The starting design is an antibody Fv that sits on the end of a helix, and the loop after it, in a RusA family endodeoxyribonuclease. All structures and binding outcomes here are a model's predictions; nothing has been measured at the bench.

Target sequence: MSYSLKLELKNNPVPYKRTTQRAKFVCKDYLKYLDFKKLLQIEFRKQNGISPNQAFDSKKQYEFSLKIGFNNKKHGDADNIVKAVLDALFENDKNVLKGKYEIVAFKKAFLDLEISQYDFKEGLSYEQ

Starting Fv: VH: EVQLVESGGGLVQPGGSLRLSCAASGFTISNSIIHWVRQAPGKGLEWVARINVGSGITNYADSVKGRFTISADTSKNTAYLQMNSLRAEDTAVYYCARDRSDKSPDGLGYWGQGTLVTVSS VL: DIQMTQSPSSLSASVGDRVTITCRASQDIEKYLAWYQQKPGKAPKLLIYSADSLQSGVPSRFSGSGSGTDFTLTISSLQPEDFATYYCQQHYNAPYTFGQGTKVEIK

Computed backbone of the complex, before any changes:
Amino acid sequence: MSYSLKLELKNNPVPYKRTTQRAKFVCKDYLKYLDFKKLLQIEFRKQNGISPNQAFDSKKQYEFSLKIGFNNKKHGDADNIVKAVLDALFENDKNVLKGKYEIVAFKKAFLDLEISQYDFKEGLSYEQ
Amino acid sequence: EVQLVESGGGLVQPGGSLRLSCAASGFTISNSIIHWVRQAPGKGLEWVARINVGSGITNYADSVKGRFTISADTSKNTAYLQMNSLRAEDTAVYYCARDRSDKSPDGLGYWGQGTLVTVSS
Amino acid sequence: DIQMTQSPSSLSASVGDRVTITCRASQDIEKYLAWYQQKPGKAPKLLIYSADSLQSGVPSRFSGSGSGTDFTLTISSLQPEDFATYYCQQHYNAPYTFGQGTKVEIK
Repeated sequence: MSYSLKLELKNNPVPYKRTTQRAKFVCKDYLKYLDFKKLLQIEFRKQNGISPNQAFDSKKQYEFSLKIGFNNKKHGDADNIVKAVLDALFENDKNVLKGKYEIVAFKKAFLDLEISQYDFKEGLSYEQ
Repeated sequence: EVQLVESGGGLVQPGGSLRLSCAASGFTISNSIIHWVRQAPGKGLEWVARINVGSGITNYADSVKGRFTISADTSKNTAYLQMNSLRAEDTAVYYCARDRSDKSPDGLGYWGQGTLVTVSS
Repeated sequence: DIQMTQSPSSLSASVGDRVTITCRASQDIEKYLAWYQQKPGKAPKLLIYSADSLQSGVPSRFSGSGSGTDFTLTISSLQPEDFATYYCQQHYNAPYTFGQGTKVEIK
């Protein structure tokens, strides 16, 4: 079972932002991140027919492959972009046990994501 | 003008098969999301299936999963519903429909006239 | 699956009346709710999308409101051509379930 998310973007993917309760309402960078997070959730639902919380079970484990494109040099670090994508799709990213990402373009902003269920090996199951 | 025309309905025995067609005109289905919705006589609307034609991703109602297959042929600008192992409760008018917008699929803006499927001994 | 519960199942109203139909979702569907009108022997017609947005060509006496789980369709001044059955549908998660319908009779 797998899901995908393919986005062509006008602007570079937005990196993850962690913030305080107050900054949720006044910090421009945090609001920009929230808008990007919402875009990811909307496009996931459009492309797959279901929302991320329907697609991903909190009791199962997942792996991902993410290709990232940037359209200029003013971009966030790729690992923070990975964090932003996972934060948008998973309630708890502890369910993501394996993943790879790569930057594949510097002339076009996009994301190309594949997510699939990760097969357990003995001793990798978590109790919640 | 966007138009959807269903065909292929008729009388079929339980356990039988039938293929419905949804011919589209006024737009190209290759970037559209096409749905099937049915209505049993005197009853309400029931969503059946959708296809994201561009990606090939499909979703089905539980009542038809494993028995019905939605597909599209972009060269004929037509979507299909293959119905197998038909049951009496599948008797309905079947509509094809398209989302209002391919950018924001938030309502079925275009509907065909419907085609009647009757499953009876 | 998300269940959609409409009320009332039917109502009678006079021309000029304000009519309100409600729809409740079994879980939070944000604003991914549409309203349809269906007349006997005809295909449904989209009235409202995204809970509160009026579809092109629909008279302004129709309006929608709500978000989350509770939604309302309002007809501000009922007209003779508004005799029909009305359905809500959620577009949040497949299967994209409909409410059971509300029949509006003009009397």

H: and L: mark the antibody's heavy and light chains, and unprefixed residues belong to the target. Numbering is sequential along each chain, not by an antibody scheme.

Much of the grip is on target backbone. From CDR-H2, H:Arg50 and H:Asn59 hydrogen bond to the main chain of Lys46 and Asn48 respectively, while H:Ile57 rests against Asn48. CDR-H3 meets Lys46 through H:Asp102 and H:Pro105. L:Tyr32, L:His91 and L:Tyr92 gather around Arg45, L:Ala94 and L:Tyr96 hold Gly49, and L:Asn93 reaches Ile50, Ser51 and Gln54. Each mutant is built on and compared with the incumbent, the best design so far.

H:p.Arg50Lys ranks far worse than the starting design. The arginine bonds to the Lys46 backbone, and with lysine the complex has no reliably predicted arrangement. Positive charge alone seems insufficient; the reach and multiple donors of the guanidinium group probably matter.

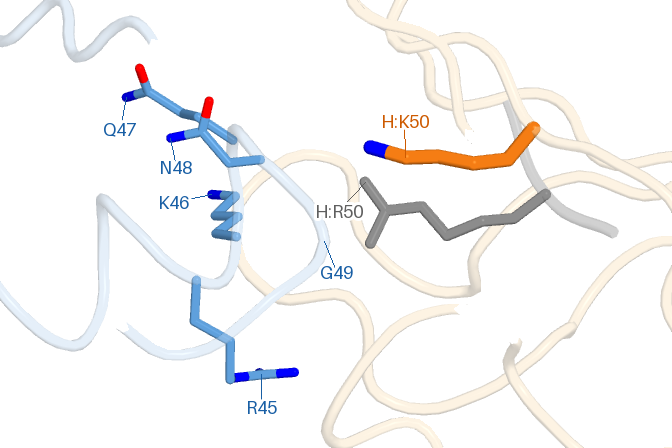
H:p.Arg50Lys, with the old side chain in gray, the new one in orange and target residues Arg45 through Gly49 in blue. The close-ups each come from a single predicted structure, whose polar contacts are dashed; the text goes by what most predictions agree on, which may be fewer bonds.

H:p.Lys103Tyr/L:p.Asn93Ile is predicted to be neutral, and the incumbent stays. H:Lys103 only grazes Lys46, whereas the tyrosine lies against Lys6 and Gln47. L:Ile93 gives up the asparagine's bonds to Ser51 and its contact with Ile50 and Gln54, leaning on Arg45 instead. The Fv also docks differently, so this looks like one set of contacts traded for a comparable one.

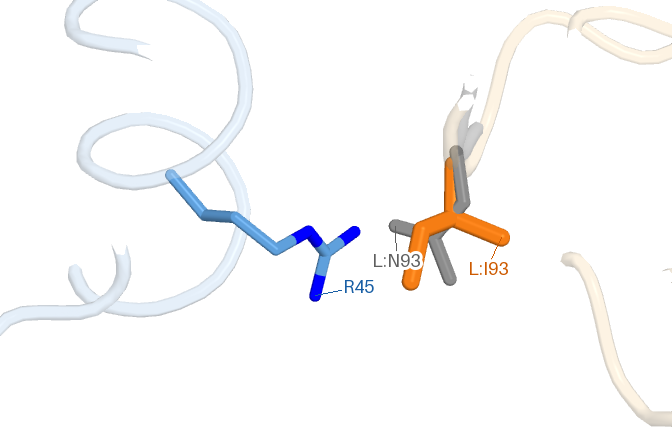
L:p.Asn93Ile beside Arg45, with the earlier binder superimposed on the new pose.

H:p.Arg50Gln is computed to be strongly unfavorable. No dependable binding mode replaces the one in which arginine holds the Lys46 backbone. Glutamine can donate hydrogen bonds but is shorter and uncharged, which suggests the site needs arginine's whole combination of length, shape and charge.

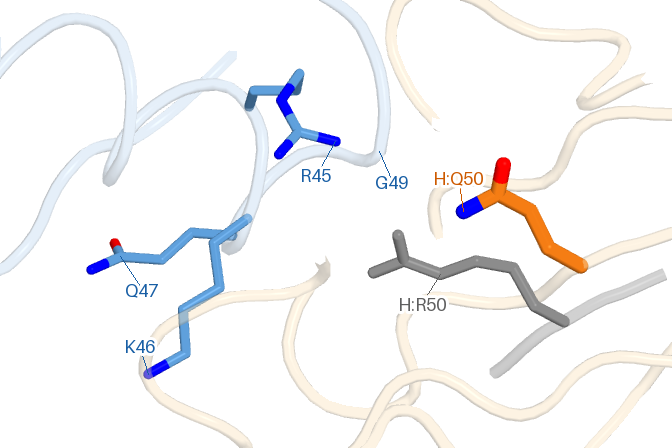
H:p.Arg50Gln with Arg45, Lys46, Gln47 and Gly49.

H:p.Asn59Leu/L:p.Tyr96Glu is predicted to be highly deleterious. The original side chains bond to the backbone of Asn48 and Gly49, and the mutant cannot be placed with confidence. Leucine has no polar group to offer, and glutamate swaps a ring lying on Gly49 for a charge. Either or both could be responsible.

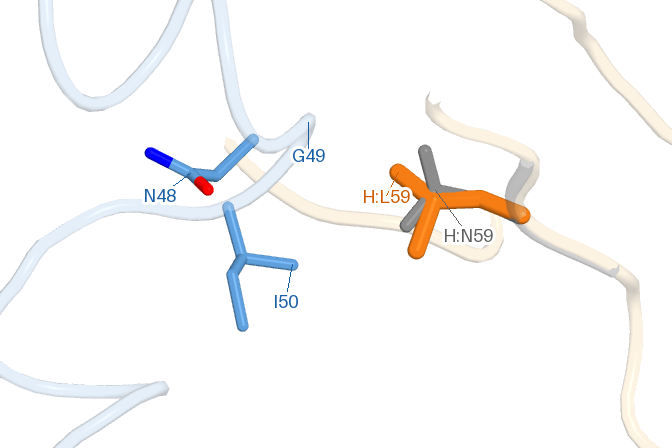
H:p.Asn59Leu overlaid on the earlier pose, near Asn48, Gly49 and Ile50.

With L:p.His91Asn, predicted affinity is higher, and this mutant becomes the incumbent. Both residues bond to Arg45 through their own backbone, but the H:Pro105 backbone now bonds to Arg45 too. The smaller side chain may let the two CDR3 loops settle more closely around that arginine.

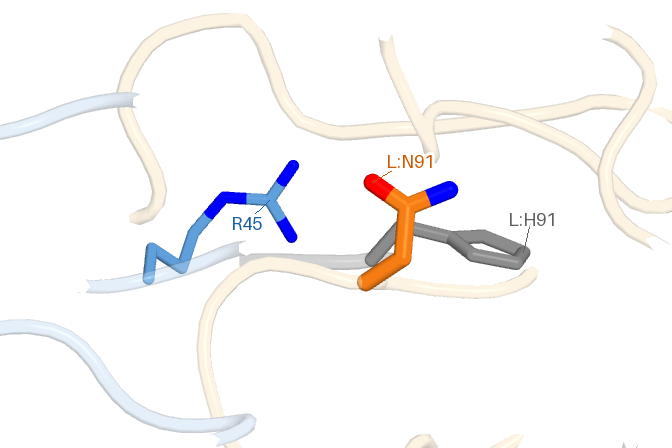
L:p.His91Asn next to Arg45.

H:p.Ile57Ser ranks about level with the incumbent and is not kept. Packing against Asn48 gives way to a hydrogen bond with the Gln47 backbone, while H:Asn52 and H:Ser55 pick up bonds to the main chain of Lys46 and Gln47. The polar gains plausibly just offset the lost packing.

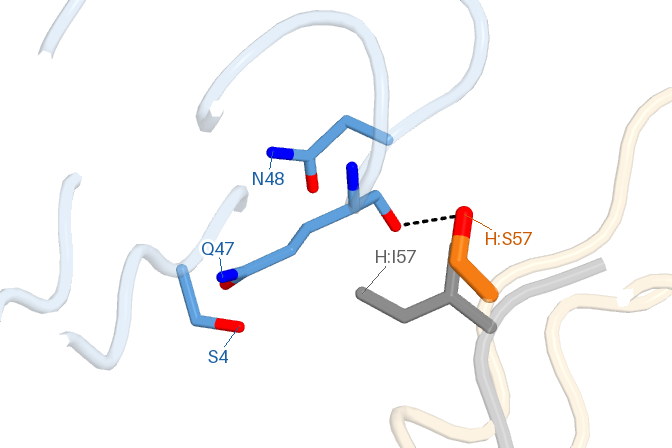
H:p.Ile57Ser with Ser4, Gln47 and Asn48.

H:p.Asn52Glu is predicted to be very harmful. The asparagine only brushes Lys46 and Gln47, yet glutamate leaves the docking uncertain. A longer, negative side chain probably fits poorly beside the carbonyl oxygens exposed at a helix's C-terminal end.

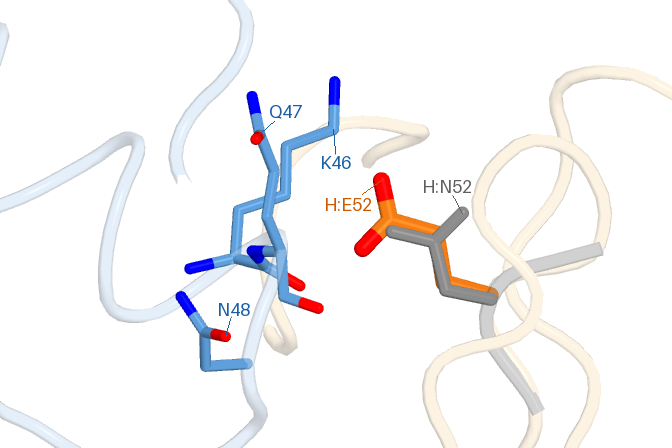
H:p.Asn52Glu overlaid on the earlier pose, near Lys46, Gln47 and Asn48.

For H:p.Ile33Leu/L:p.Tyr32Lys, predicted affinity is lower. H:Ile33 lies against Lys46 and L:Tyr32 against Arg45, and neither replacement keeps a consistent contact. H:Asp102 and H:Pro105 lose their backbone bonds, H:Arg50 shifts from Lys46 to Asn48, and L:Tyr92 gains packing on Arg45. Lysine near Arg45 may be repulsive, but the two mutations cannot be separated here.

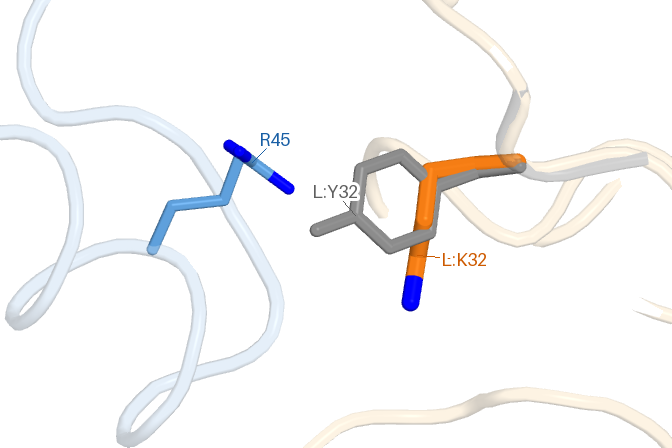
L:p.Tyr32Lys beside Arg45, with the earlier binder superimposed on the new pose.

H:p.Asn59Asp ranks much worse. The asparagine bonds to the Asn48 backbone, and with aspartate no convincing complex emerges. The two are nearly the same size, so the likely cause is the exchange of an amide donor for a negative acceptor.

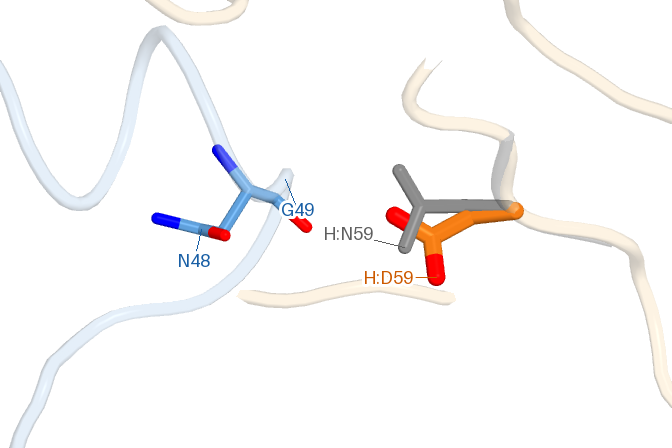
H:p.Asn59Asp overlaid on the earlier pose, near Asn48 and Gly49.

H:p.Lys103Arg/L:p.Asn93Thr is computed to be favorable, and both mutations are carried forward. H:Arg103, like the lysine, makes only glancing contact with Lys46. L:Thr93 still packs against Ile50 and Gln54 and bonds to the Ser51 backbone, though the bond to that serine's side chain goes. Next door, the L:Tyr92 backbone gains bonds to Arg45 and Ser51. Branched threonine may steady the loop, but neither mutation can be credited alone.

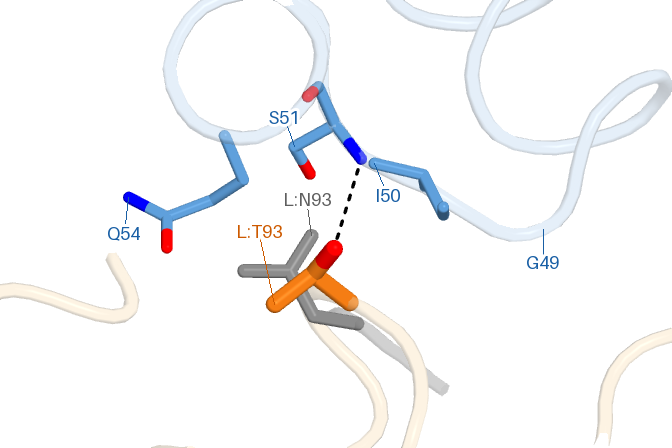
L:p.Asn93Thr with Gly49, Ile50, Ser51 and Gln54.

H:p.Ser55Asn is predicted to be beneficial and joins the incumbent. Serine hardly reaches Gln47, whereas asparagine bonds to its backbone, and H:Asn52 now does the same. The longer amide apparently bridges the gap without sacrificing the packing of H:Ile57.

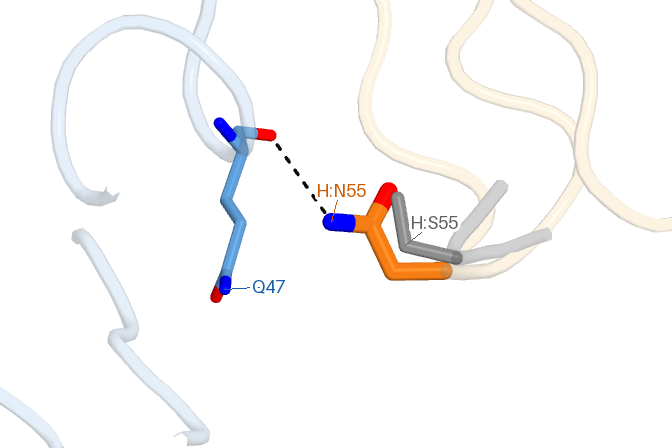
H:p.Ser55Asn next to Gln47.

H:p.Asn52Leu gives far lower predicted affinity. Leucine cannot make the asparagine's bond to the Gln47 backbone, and the Fv no longer finds a well-defined seat. Together with the glutamate result, this points to a need for a small, neutral, polar residue.

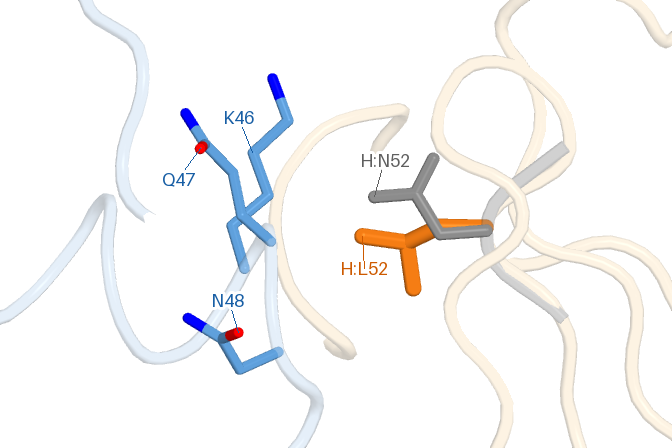
H:p.Asn52Leu overlaid on the earlier pose, near Lys46, Gln47 and Asn48.

H:p.Asp102Trp is predicted to be harmless but brings no gain, so aspartate stays. Both residues bond to Lys46 through their own main chain, which probably explains why such a drastic side-chain change is tolerated.

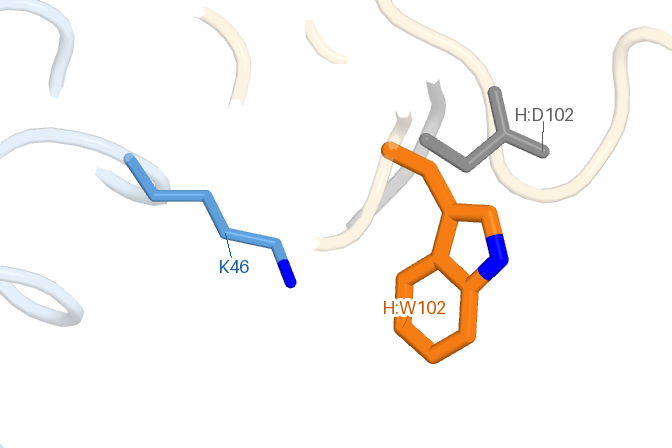
H:p.Asp102Trp next to Lys46.

L:p.Tyr92Phe ranks essentially the same and is not adopted. The ring still rests on Ser51, while the bond to Asn53 and the backbone bonds to Arg45 and Ser51 disappear. The contacts do not explain why those losses cost so little.

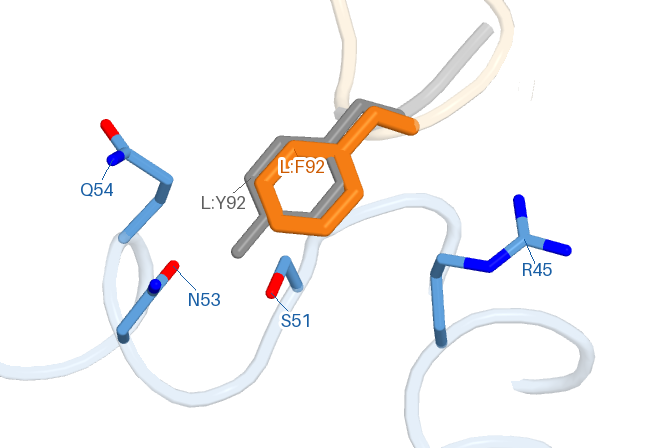
L:p.Tyr92Phe with Arg45, Ser51, Asn53 and Gln54.

The best design overall carries H:p.Ser55Asn/H:p.Lys103Arg/L:p.His91Asn/L:p.Asn93Thr and ranks far better than the start. Its confidently predicted interface also includes a hydrogen bond from L:Gln27 to Gln54 and a salt bridge between L:Glu30 and Lys38.

Final Fv: VH: EVQLVESGGGLVQPGGSLRLSCAASGFTISNSIIHWVRQAPGKGLEWVARINVGNGITNYADSVKGRFTISADTSKNTAYLQMNSLRAEDTAVYYCARDRSDRSPDGLGYWGQGTLVTVSS VL: DIQMTQSPSSLSASVGDRVTITCRASQDIEKYLAWYQQKPGKAPKLLIYSADSLQSGVPSRFSGSGSGTDFTLTISSLQPEDFATYYCQQNYTAPYTFGQGTKVEIK

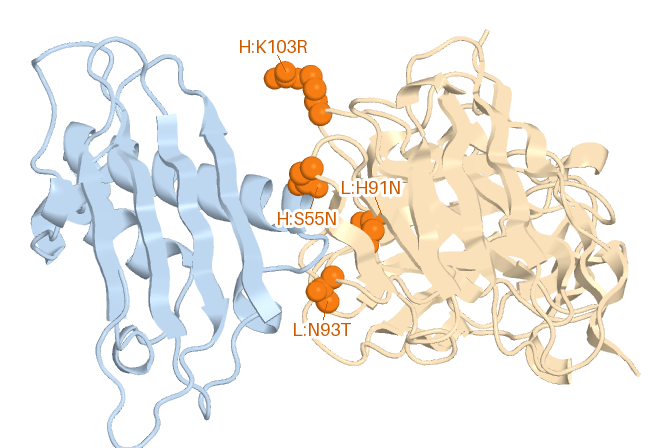
The whole final complex, with the target in pale blue, the binder in pale orange and side chains that differ from the start as orange spheres.

For this target, the predictions favor a binder that hydrogen bonds to the backbone from Lys46 to Ser51 while enclosing Arg45. In CDR-H2, that means H:Arg50 and the neutral amides H:Asn52, H:Asn55 and H:Asn59. In the light chain, they favor compact L:Asn91 and, on evidence from paired mutations only, L:Thr93 (with H:Arg103) and the aromatic L:Tyr32 and L:Tyr96. There is more latitude at H:Ile57, H:Asp102 and L:Tyr92, where serine, tryptophan and phenylalanine respectively are predicted to be neutral. The predictions argue against lysine or glutamine in place of H:Arg50, acidic residues in place of H:Asn52 or H:Asn59, leucine in place of H:Asn52, and giving up the packing of H:Ile33 and L:Tyr32 together.